# Reading a Nanobody Interface on a Fungal Sulfhydryl Oxidase, One Variant at a Time

The target is a sulfhydryl oxidase from Basidiomycota; the sequence may be one domain of it.

Target sequence: MTLGPDGKPCKACSGFQAWTKQVRRETGSQEANKRSKVETSGQTIVEDQADCPADSSRLGRHTWTLLHTIGAYYPAERPSQAHQDSVRQLIGSLAKIYPCPPCASHLQEYISRFPPKTENRSQLERWLCDAHNDVNRRLGKDIFDCSLVSQRWRDGWEDGHCD

Starting nanobody, the first running best: QVQLQESGGGLVQPGGSLRLSCAASGLTSSEYAMSWYRQAPGKERELVATTSPDGDYTQYADSVKGRFTISRDNAKNTVSLQMNSLKPEDTAVYYCNLFLKEGGSFSDYWGQGTQVTVSS

Folding the sequences together gives this model.
Amino acid sequence: MTLGPDGKPCKACSGFQAWTKQVRRETGSQEANKRSKVETSGQTIVEDQADCPADSSRLGRHTWTLLHTIGAYYPAERPSQAHQDSVRQLIGSLAKIYPCPPCASHLQEYISRFPPKTENRSQLERWLCDAHNDVNRRLGKDIFDCSLVSQRWRDGWEDGHCD
Amino acid sequence: QVQLQESGGGLVQPGGSLRLSCAASGLTSSEYAMSWYRQAPGKERELVATTSPDGDYTQYADSVKGRFTISRDNAKNTVSLQMNSLKPEDTAVYYCNLFLKEGGSFSDYWGQGTQVTVSS
């Protein structure tokens, strides 16, 4: 079991269901009931994740959204050396400090095997997609077809539903 | 199926040198990283050195930097680990690892391990 702040179970390390069961056993249902009551006090109900600490699933989705969006806005050709260095530093630092030690270790291993490709947008987008698929494989999720990375993260789908 | 053939382990005195080699066969893609790991008795397996598919990036454990050199020959699908200035704490079983990227999937392959013993 991976531990988070103050020795409590690491919410960011566990799947939502596994983390919720563990926390309920350790902290009791009174705290959960109090939070639910406050959240229903007359405002449109904010989703159970909108004003609460992220679990591993939500943290991962937002992290990948940020990374893929950085890739989508990366210069198509001839990025400056400073920009290339900044992306490499970002990815390297993320691998060191991501608040899930097993996740961080896996990304460090991946980077040591396949360093980020920063020479142009197409290379960076593909590198991010492949790295994402290594995580998908480790989590038992479906593999994304990286030939579609530009539709998913930059251009929108060809059927126009992102317009 | 991917197969790894390791060679080069043995007994050596402190300060000596040894060269490990690992040849891969049955590869279905050129996109693979090769690495050396080691495991001493009672300890966890640790990364020693790794090299990227085209060989232009290498990484070493802090404990071996300056003493060990990883290299690969892609024409022969072979990775080598030159180990110089060997110390008793380098005693371990050394494992070749091949991490293959193929059509969006990833697979690890491991050698059976070769013993390196550094003692007077």
């Amino acid at each position: 079991m991976t531990l988070g702040p103050d020795g409590k179970p690491c919410k960011a390390c566990s799947g939502f269901q596994a983390w919720t069961k563990q926390v309920r056993r350790e902290t009791g249902s009174q705290e959960a009931n109090k939070r639910s009551k406050v959240e229903t006090s007359g405002q449109t109900i904010v989703e159970d994740q909108a004003d609460c600490p992220a679990d591993s699933s939500r943290l991962g989705r937002h992290t990948w959204t940020l990374l893929h969006t950085i890739g989508a806005y990366y210069p198509a050709e001839r990025p400056s050396q400073a920009h290339q260095d900044s992306v490499r530093q970002l990815i390297g630092s993320l691998a060191k400090i991501y608040p899930c030690p097993p996740c961080a270790s896996h990304l460090q291993e991946y980077i040591s095997r396949f360093p980020p490709k920063t020479e142009n947008r197409s290379q960076l987008e593909r590198w991010l997609c492949d790295a994402h698929n290594d995580v998908n494989r480790r989590l038992g999720k479906d593999i994304f077809d990286c030939s579609l990375v530009s539709q998913r993260w930059r251009d929108g789908w060809e059927d126009g539903h992102c317009d | 199926q991917v197969q790894l053939q390791e060679s080069g382990g043995g007994l050596v005195q402190p300060g000596g040198s040894l060269r490990l080699s690992c040849a891969a066969s049955g590869l279905t893609s050129s996109e693979y990283a090769m690495s050396w790991y080691r495991q001493a008795p009672g300890k966890e397996r640790e990364l020693v050195a790794t090299t990227s598919p085209d060989g232009d990036y290498t990484q070493y454990a802090d404990s071996v930097k300056g003493r060990f050199t990883i290299s690969r020959d892609n024409a022969k699908n072979t990775v080598s680990l030159q180990m110089n200035s060997l110390k008793p704490e380098d005693t371990a079983v050394y494992y070749c690892n091949l991490f293959l990227k193929e059509g969006g999937s990833f697979s690890d392959y491991w050698g059976q391990g070769t013993q390196v013993t550094v003692s007077s």

Nothing here was tested in the laboratory: the structures, and every effect on binding, are a model's predictions. Residues are numbered sequentially along each chain, not by an antibody numbering scheme.

## The CDR2 surface and the CDR3 loop

The first variant combined Ser52Gly and Tyr57Gly in CDR2 with Phe106Ser in CDR3. Together these mutations were predicted to be strongly damaging, so the starting design stayed the running best. In that design, the binder's Tyr57 lay against Ser112 and Pro115 of the target, while Phe106 touched Tyr110, Asp130, Asn133, Asp134 and Arg137. Ser52 made only slight contact with Arg113 and Pro115. The model could not place the variant with confidence, so its new contacts are unknown. A likely reason is the loss of two large aromatic side chains at once, although the combination cannot say which loss mattered more.

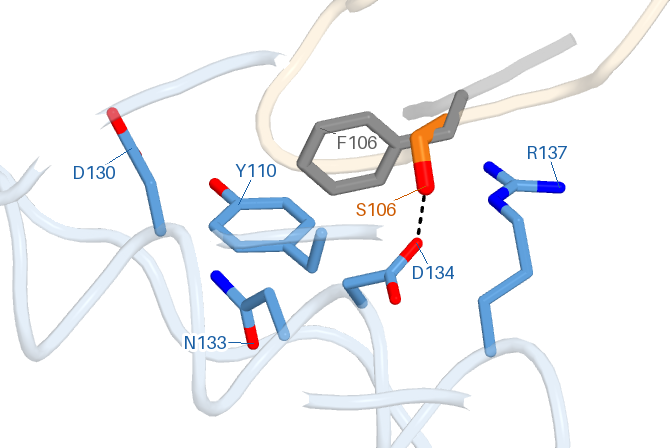
Phe106Ser in the binder, with the old side chain in gray, the new one in orange, and target residues Tyr110, Asp130, Asn133, Asp134 and Arg137 in blue. In every panel, a dashed line is a polar contact in that particular model; only those that persist from model to model count as bonds in the text.

The next variant carried a single mutation, Gly104Ser, in CDR3. It was predicted to be strongly advantageous and became the running best. Gly104 had made only slight contact with the target's Asn133 and Ile143. The side chain of Ser104 formed a hydrogen bond to the backbone of Cys146, and the backbone of neighboring Gly103 gained one to Arg126. The binder's Lys101 now sat near Arg126, a pairing of like charges, but this did not outweigh the gain. Serine probably helped because it brought a small polar group where glycine had no side chain to offer.

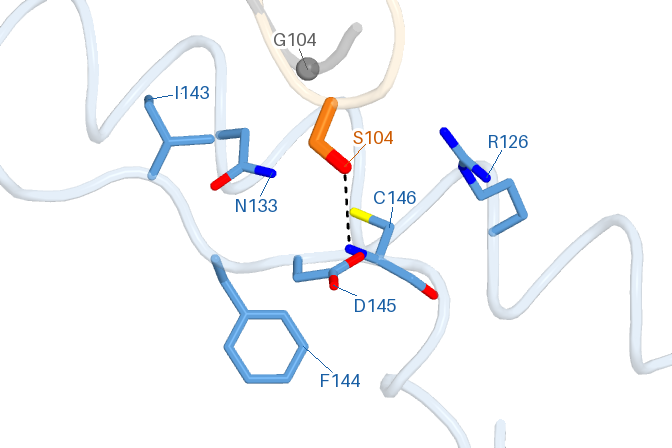
Gly104Ser in the binder, with target residues Arg126, Asn133, Ile143, Phe144, Asp145 and Cys146.

## The CDR1 edge

Glu31Gln and Ser35Ala in CDR1 were then joined with Ser52Lys in CDR2. The set was predicted to be strongly damaging, and the running best was kept. Before the change, Glu31 lightly touched the target's Phe114, Ser35 lightly touched Arg113, and Ser52 rested against Pro115. No reliable placement emerged for the variant. One possible reason is that Lys52 added a positive charge to a neighborhood that already contains the target's Arg113, but the three mutations were not separated.

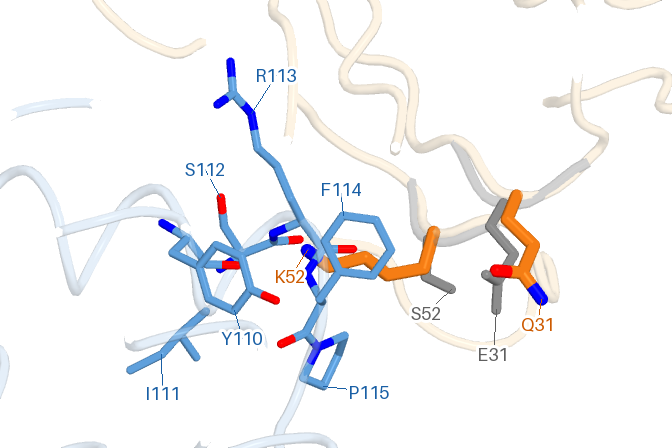
Ser52Lys and Glu31Gln laid onto the earlier design's pose, with target residues Tyr110, Ile111, Ser112, Arg113, Phe114 and Pro115.

Ser35Glu in CDR1 came next, paired with Ser105Arg in CDR3. This variant too was predicted to be strongly damaging and was not carried forward. Both serines had made only marginal contacts, Ser35 with Arg113 and Ser105 with Ile143. A glutamate near an arginine might look attractive on charge alone, yet the model lost confidence in the complex. The contacts do not explain why, and the two mutations cannot be told apart.

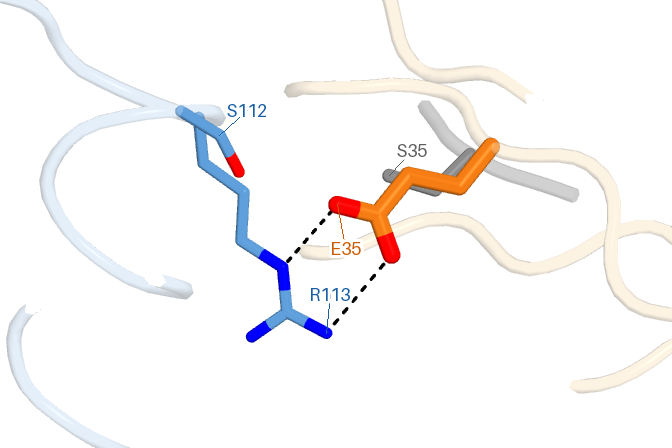
Ser35Glu in the binder, with target residues Ser112 and Arg113.

## Phe99 and its CDR3 neighbors

The following variant changed two CDR3 residues, Phe99Trp and Ser104Met. The prediction was strongly damaging, leaving the running best unchanged. Phe99 had been in contact with the target's Tyr110, Arg113 and Phe114, and Ser104 had held its hydrogen bond to the Cys146 backbone. The new pose was too uncertain to read. Methionine cannot make a hydrogen bond like serine's, which may have contributed, but tryptophan's greater bulk is an equally open explanation.

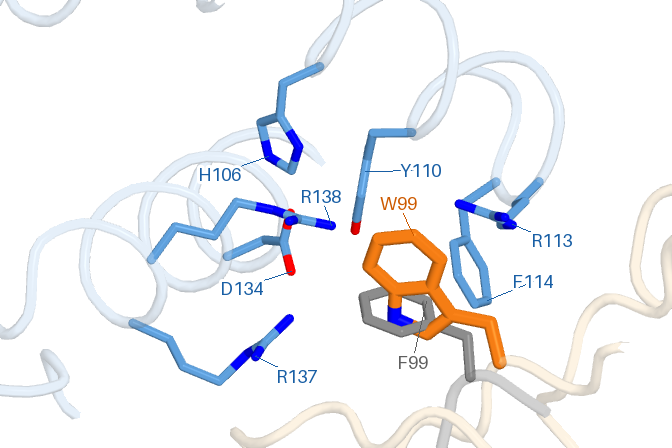
Phe99Trp in the binder, with target residues His106, Tyr110, Arg113, Phe114, Asp134, Arg137 and Arg138.

Phe99Val was tried alone. It was predicted to be strongly damaging, so Phe99 stayed. Here the effect belongs to one position: the contacts with Tyr110, Arg113 and Phe114 were no longer confidently modeled. Valine is also hydrophobic, but it is smaller and lacks an aromatic ring, so it probably filled this site less well.

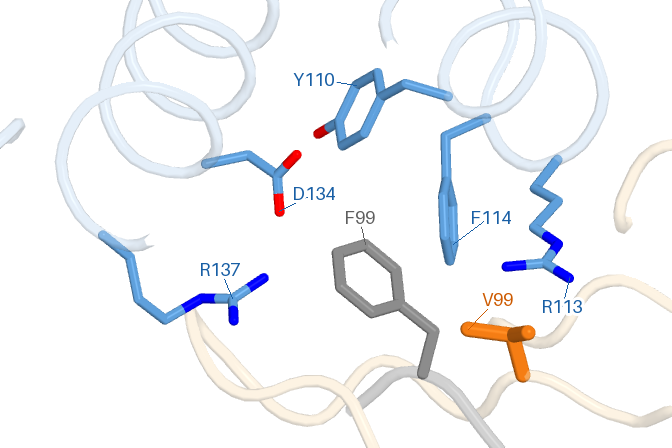
Phe99Val in the binder, with target residues Tyr110, Arg113, Phe114, Asp134 and Arg137.

Three mutations came together in the next variant: Ser52Arg in CDR2, with Asn97Trp and Lys101Asn in CDR3. They were predicted to be strongly damaging, and none was adopted. In the running best, Ser52 contacted Pro115, Asn97 hydrogen-bonded to Arg113, and Lys101 formed a salt bridge with Asp130 despite its closeness to Arg126. The variant had no trustworthy pose. Asparagine carries no charge and cannot keep the salt bridge, a plausible part of the loss, though the other two changes may have been just as costly.

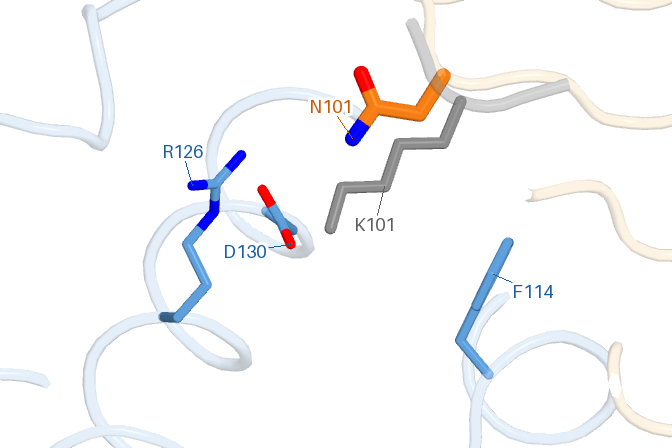
Lys101Asn laid onto the earlier design's pose, with target residues Phe114, Arg126 and Asp130.

Ser104Val was tested by itself in CDR3. The model judged it strongly damaging, and Ser104 was retained. The serine side chain had been hydrogen-bonded to the backbone of Cys146, and the model no longer settled on a confident complex. Valine is nonpolar and cannot replace that bond, which is the likeliest reason.

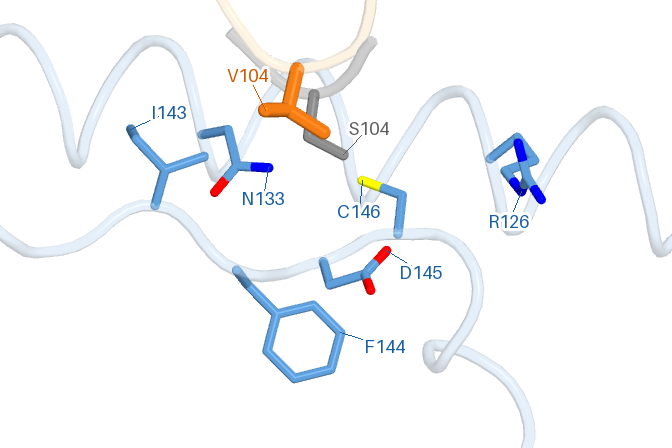
Ser104Val in the binder, with target residues Arg126, Asn133, Ile143, Phe144, Asp145 and Cys146.

Tyr57Phe in CDR2 was combined with Phe99Lys in CDR3. The pair was predicted to be strongly damaging, and the running best stood. Tyr57 had contacted Ser112 and Pro115, and Phe99 had contacted Tyr110, Arg113 and Phe114. Neither set of contacts could be confirmed afterward. Lysine would put a positive charge close to the target's Arg113, a probable source of trouble, while the share due to Tyr57Phe remains unknown.

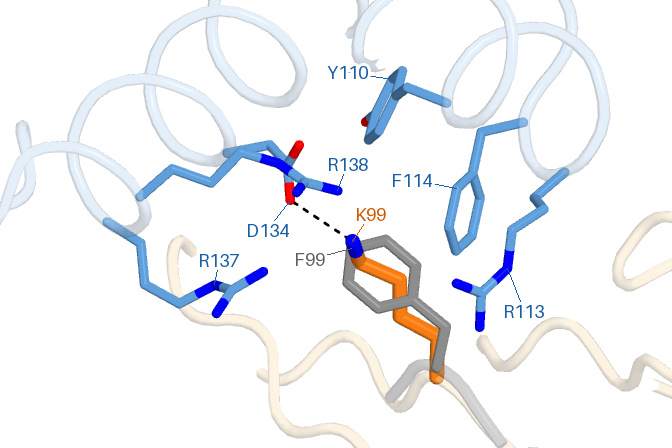
Phe99Lys in the binder, with target residues Tyr110, Arg113, Phe114, Asp134, Arg137 and Arg138.

## Phe106, Asn97 and the helix around Arg113

Pro53Tyr in CDR2 and Phe106Tyr in CDR3 made up the next variant. Its effect was predicted to be strongly damaging, so both original residues remained. Pro53 had rested against the target's Phe114, and Phe106 had reached Tyr110, Asp130, Asn133, Asp134 and Arg137. The model gave no dependable arrangement for the tyrosines. Tyrosine keeps an aromatic ring, so loss of aromaticity cannot be the reason, and the contacts do not settle which mutation did the harm.

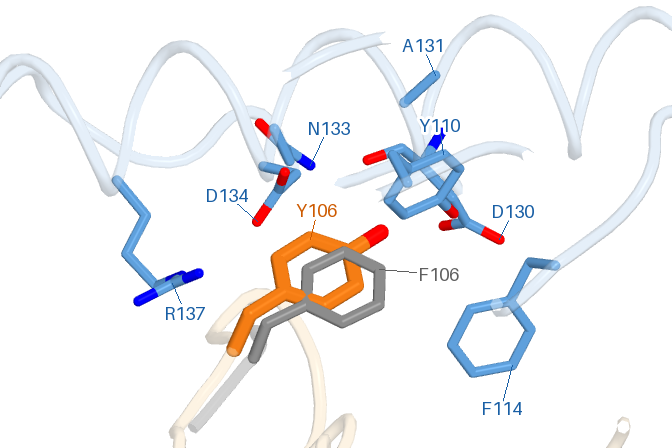
Phe106Tyr laid onto the earlier design's pose, with target residues Tyr110, Phe114, Asp130, Ala131, Asn133, Asp134 and Arg137.

Asn97Lys, a lone CDR3 mutation, followed. It was predicted to be strongly damaging and was set aside. Asn97 had formed a hydrogen bond to Arg113 on the target, and no confident pose showed a replacement for it. The probable reason is charge: lysine and arginine are both positive and repel each other, whereas asparagine is neutral and polar.

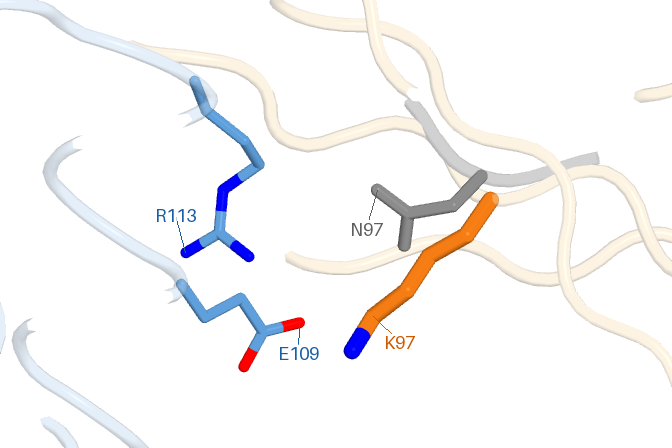
Asn97Lys in the binder, with target residues Glu109 and Arg113.

Phe99Arg and Ser104Thr, both in CDR3, were introduced together. The outcome was again predicted to be strongly damaging, with no change to the running best. The contacts at stake were those of Phe99 with Tyr110, Arg113 and Phe114, and Ser104's hydrogen bond to the Cys146 backbone. The complex could not be modeled reliably. Arginine beside the target's Arg113 suggests charge repulsion. Threonine keeps a hydroxyl group, so whether it would suit position 104 on its own is unresolved.

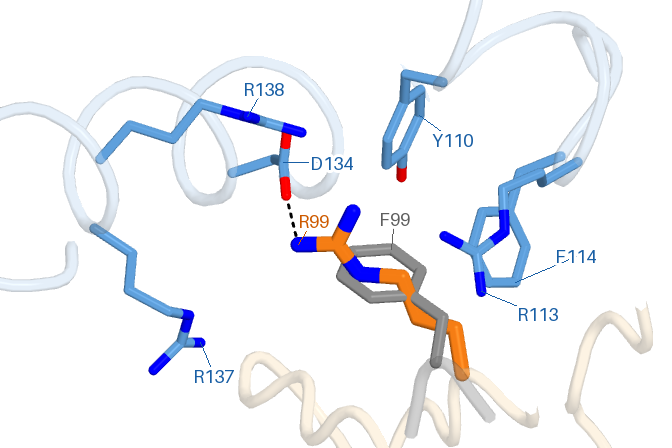
Phe99Arg in the binder, with target residues Tyr110, Arg113, Phe114, Asp134, Arg137 and Arg138.

## The Cys146 loop and the Ser112–Pro115 stretch

Ser104Asn and Ser107Thr altered CDR3 in the next variant. They were predicted to be clearly advantageous, and both were carried forward. Asn104 kept the side-chain hydrogen bond to the Cys146 backbone, added one to Arg126, and contacted Asp145 and Cys146. Residue 107 had no steady contact with the target before or after. Elsewhere, the binder's Gln59 lost its contact with Ser112, and Phe106 lost its contact with Asn133. Asparagine's larger polar side chain probably accounts for the added contacts, but the part played by Ser107Thr was not isolated.

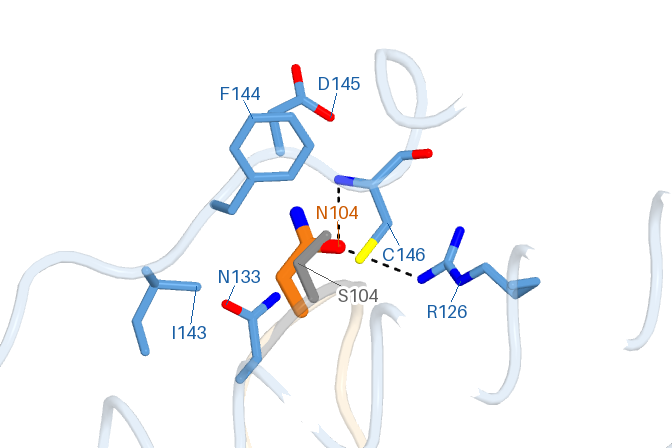
Ser104Asn in the binder, with target residues Arg126, Asn133, Ile143, Phe144, Asp145 and Cys146.

Thr50Val and Ser52Asn in CDR2 were joined with Ser105Thr in CDR3. This combination was predicted to be clearly advantageous and became the running best. Val50 kept the contact with Ser112 and added one with Arg113, Asn52 stayed against Pro115, and Thr105 gained a contact with Ile143 where Ser105 had none that was steady. Threonine's extra methyl group may explain that last gain. The benefit belongs to the set, not to any one member.

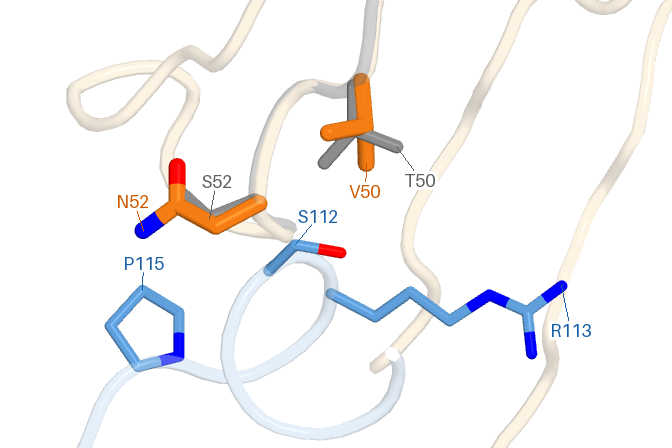
Thr50Val and Ser52Asn in the binder, with target residues Ser112, Arg113 and Pro115.

Tyr57Asn in CDR2 was then paired with Phe106Tyr in CDR3. The variant was predicted to be strongly damaging and was not adopted. Tyr57 had contacted Ser112 and Pro115, while Phe106 had contacted Tyr110, Phe114, Asp130, Asp134 and Arg137. The model offered no firm view of either replacement. Asparagine is smaller than tyrosine and not aromatic, a possible reason, but Phe106Tyr may have contributed as well.

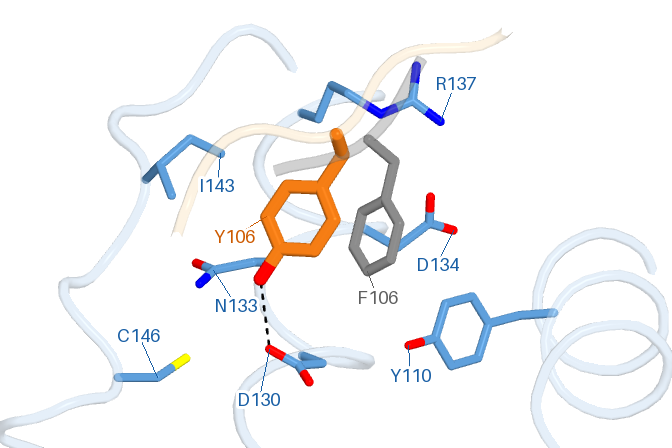
Phe106Tyr in the binder, with target residues Tyr110, Asp130, Asn133, Asp134, Arg137, Ile143 and Cys146.

The overall best was therefore the variant that brought in Thr50Val, Ser52Asn and Ser105Thr, on top of the earlier Asn104 and Thr107. It was predicted to be strongly advantageous relative to the start, with a confidently modeled interface.

Final design: QVQLQESGGGLVQPGGSLRLSCAASGLTSSEYAMSWYRQAPGKERELVAVTNPDGDYTQYADSVKGRFTISRDNAKNTVSLQMNSLKPEDTAVYYCNLFLKEGNTFTDYWGQGTQVTVSS

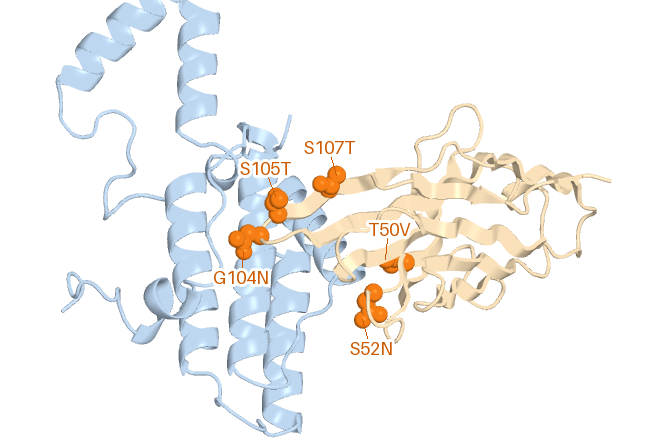
The whole final complex, with the target in pale blue, the binder in pale orange, and the side chains that differ from the start as orange spheres.

## What this target wants from a binder

The predictions favor a polar side chain at position 104, able to hydrogen-bond to the backbone of the target's Cys146. Serine did better than glycine, and valine alone was damaging. Asparagine looked better still, though it arrived with Ser107Thr.

Around the target's Arg113, they favor neutral or negative partners. Asn97 supplied a hydrogen bond, and lysine there was damaging on its own. Tyr37 and Asp108 also engaged Arg113, by a hydrogen bond and a salt bridge, but neither was varied. Added positive charge is best avoided here, yet a negative charge is no guarantee, as the unresolved Ser35Glu pair showed.

Position 99 favors phenylalanine against Tyr110, Arg113 and Phe114. Valine failed alone; tryptophan, lysine and arginine failed only in company, so the case against them is weaker. Phe106 and Tyr57 also seem worth keeping as large aromatics, but every change to them came with others. The same caution applies to Lys101, whose salt bridge with Asp130 is a sensible feature to preserve.

At the edges, modest changes fared best: Val50 near Ser112 and Arg113, Asn52 against Pro115, and Thr105 beside Ile143 were favored as a group. Glycine, lysine and arginine at position 52 appeared only in damaging combinations. Overall, the predictions favor keeping the aromatic and charge-matched contacts and making small, well-fitted additions around them.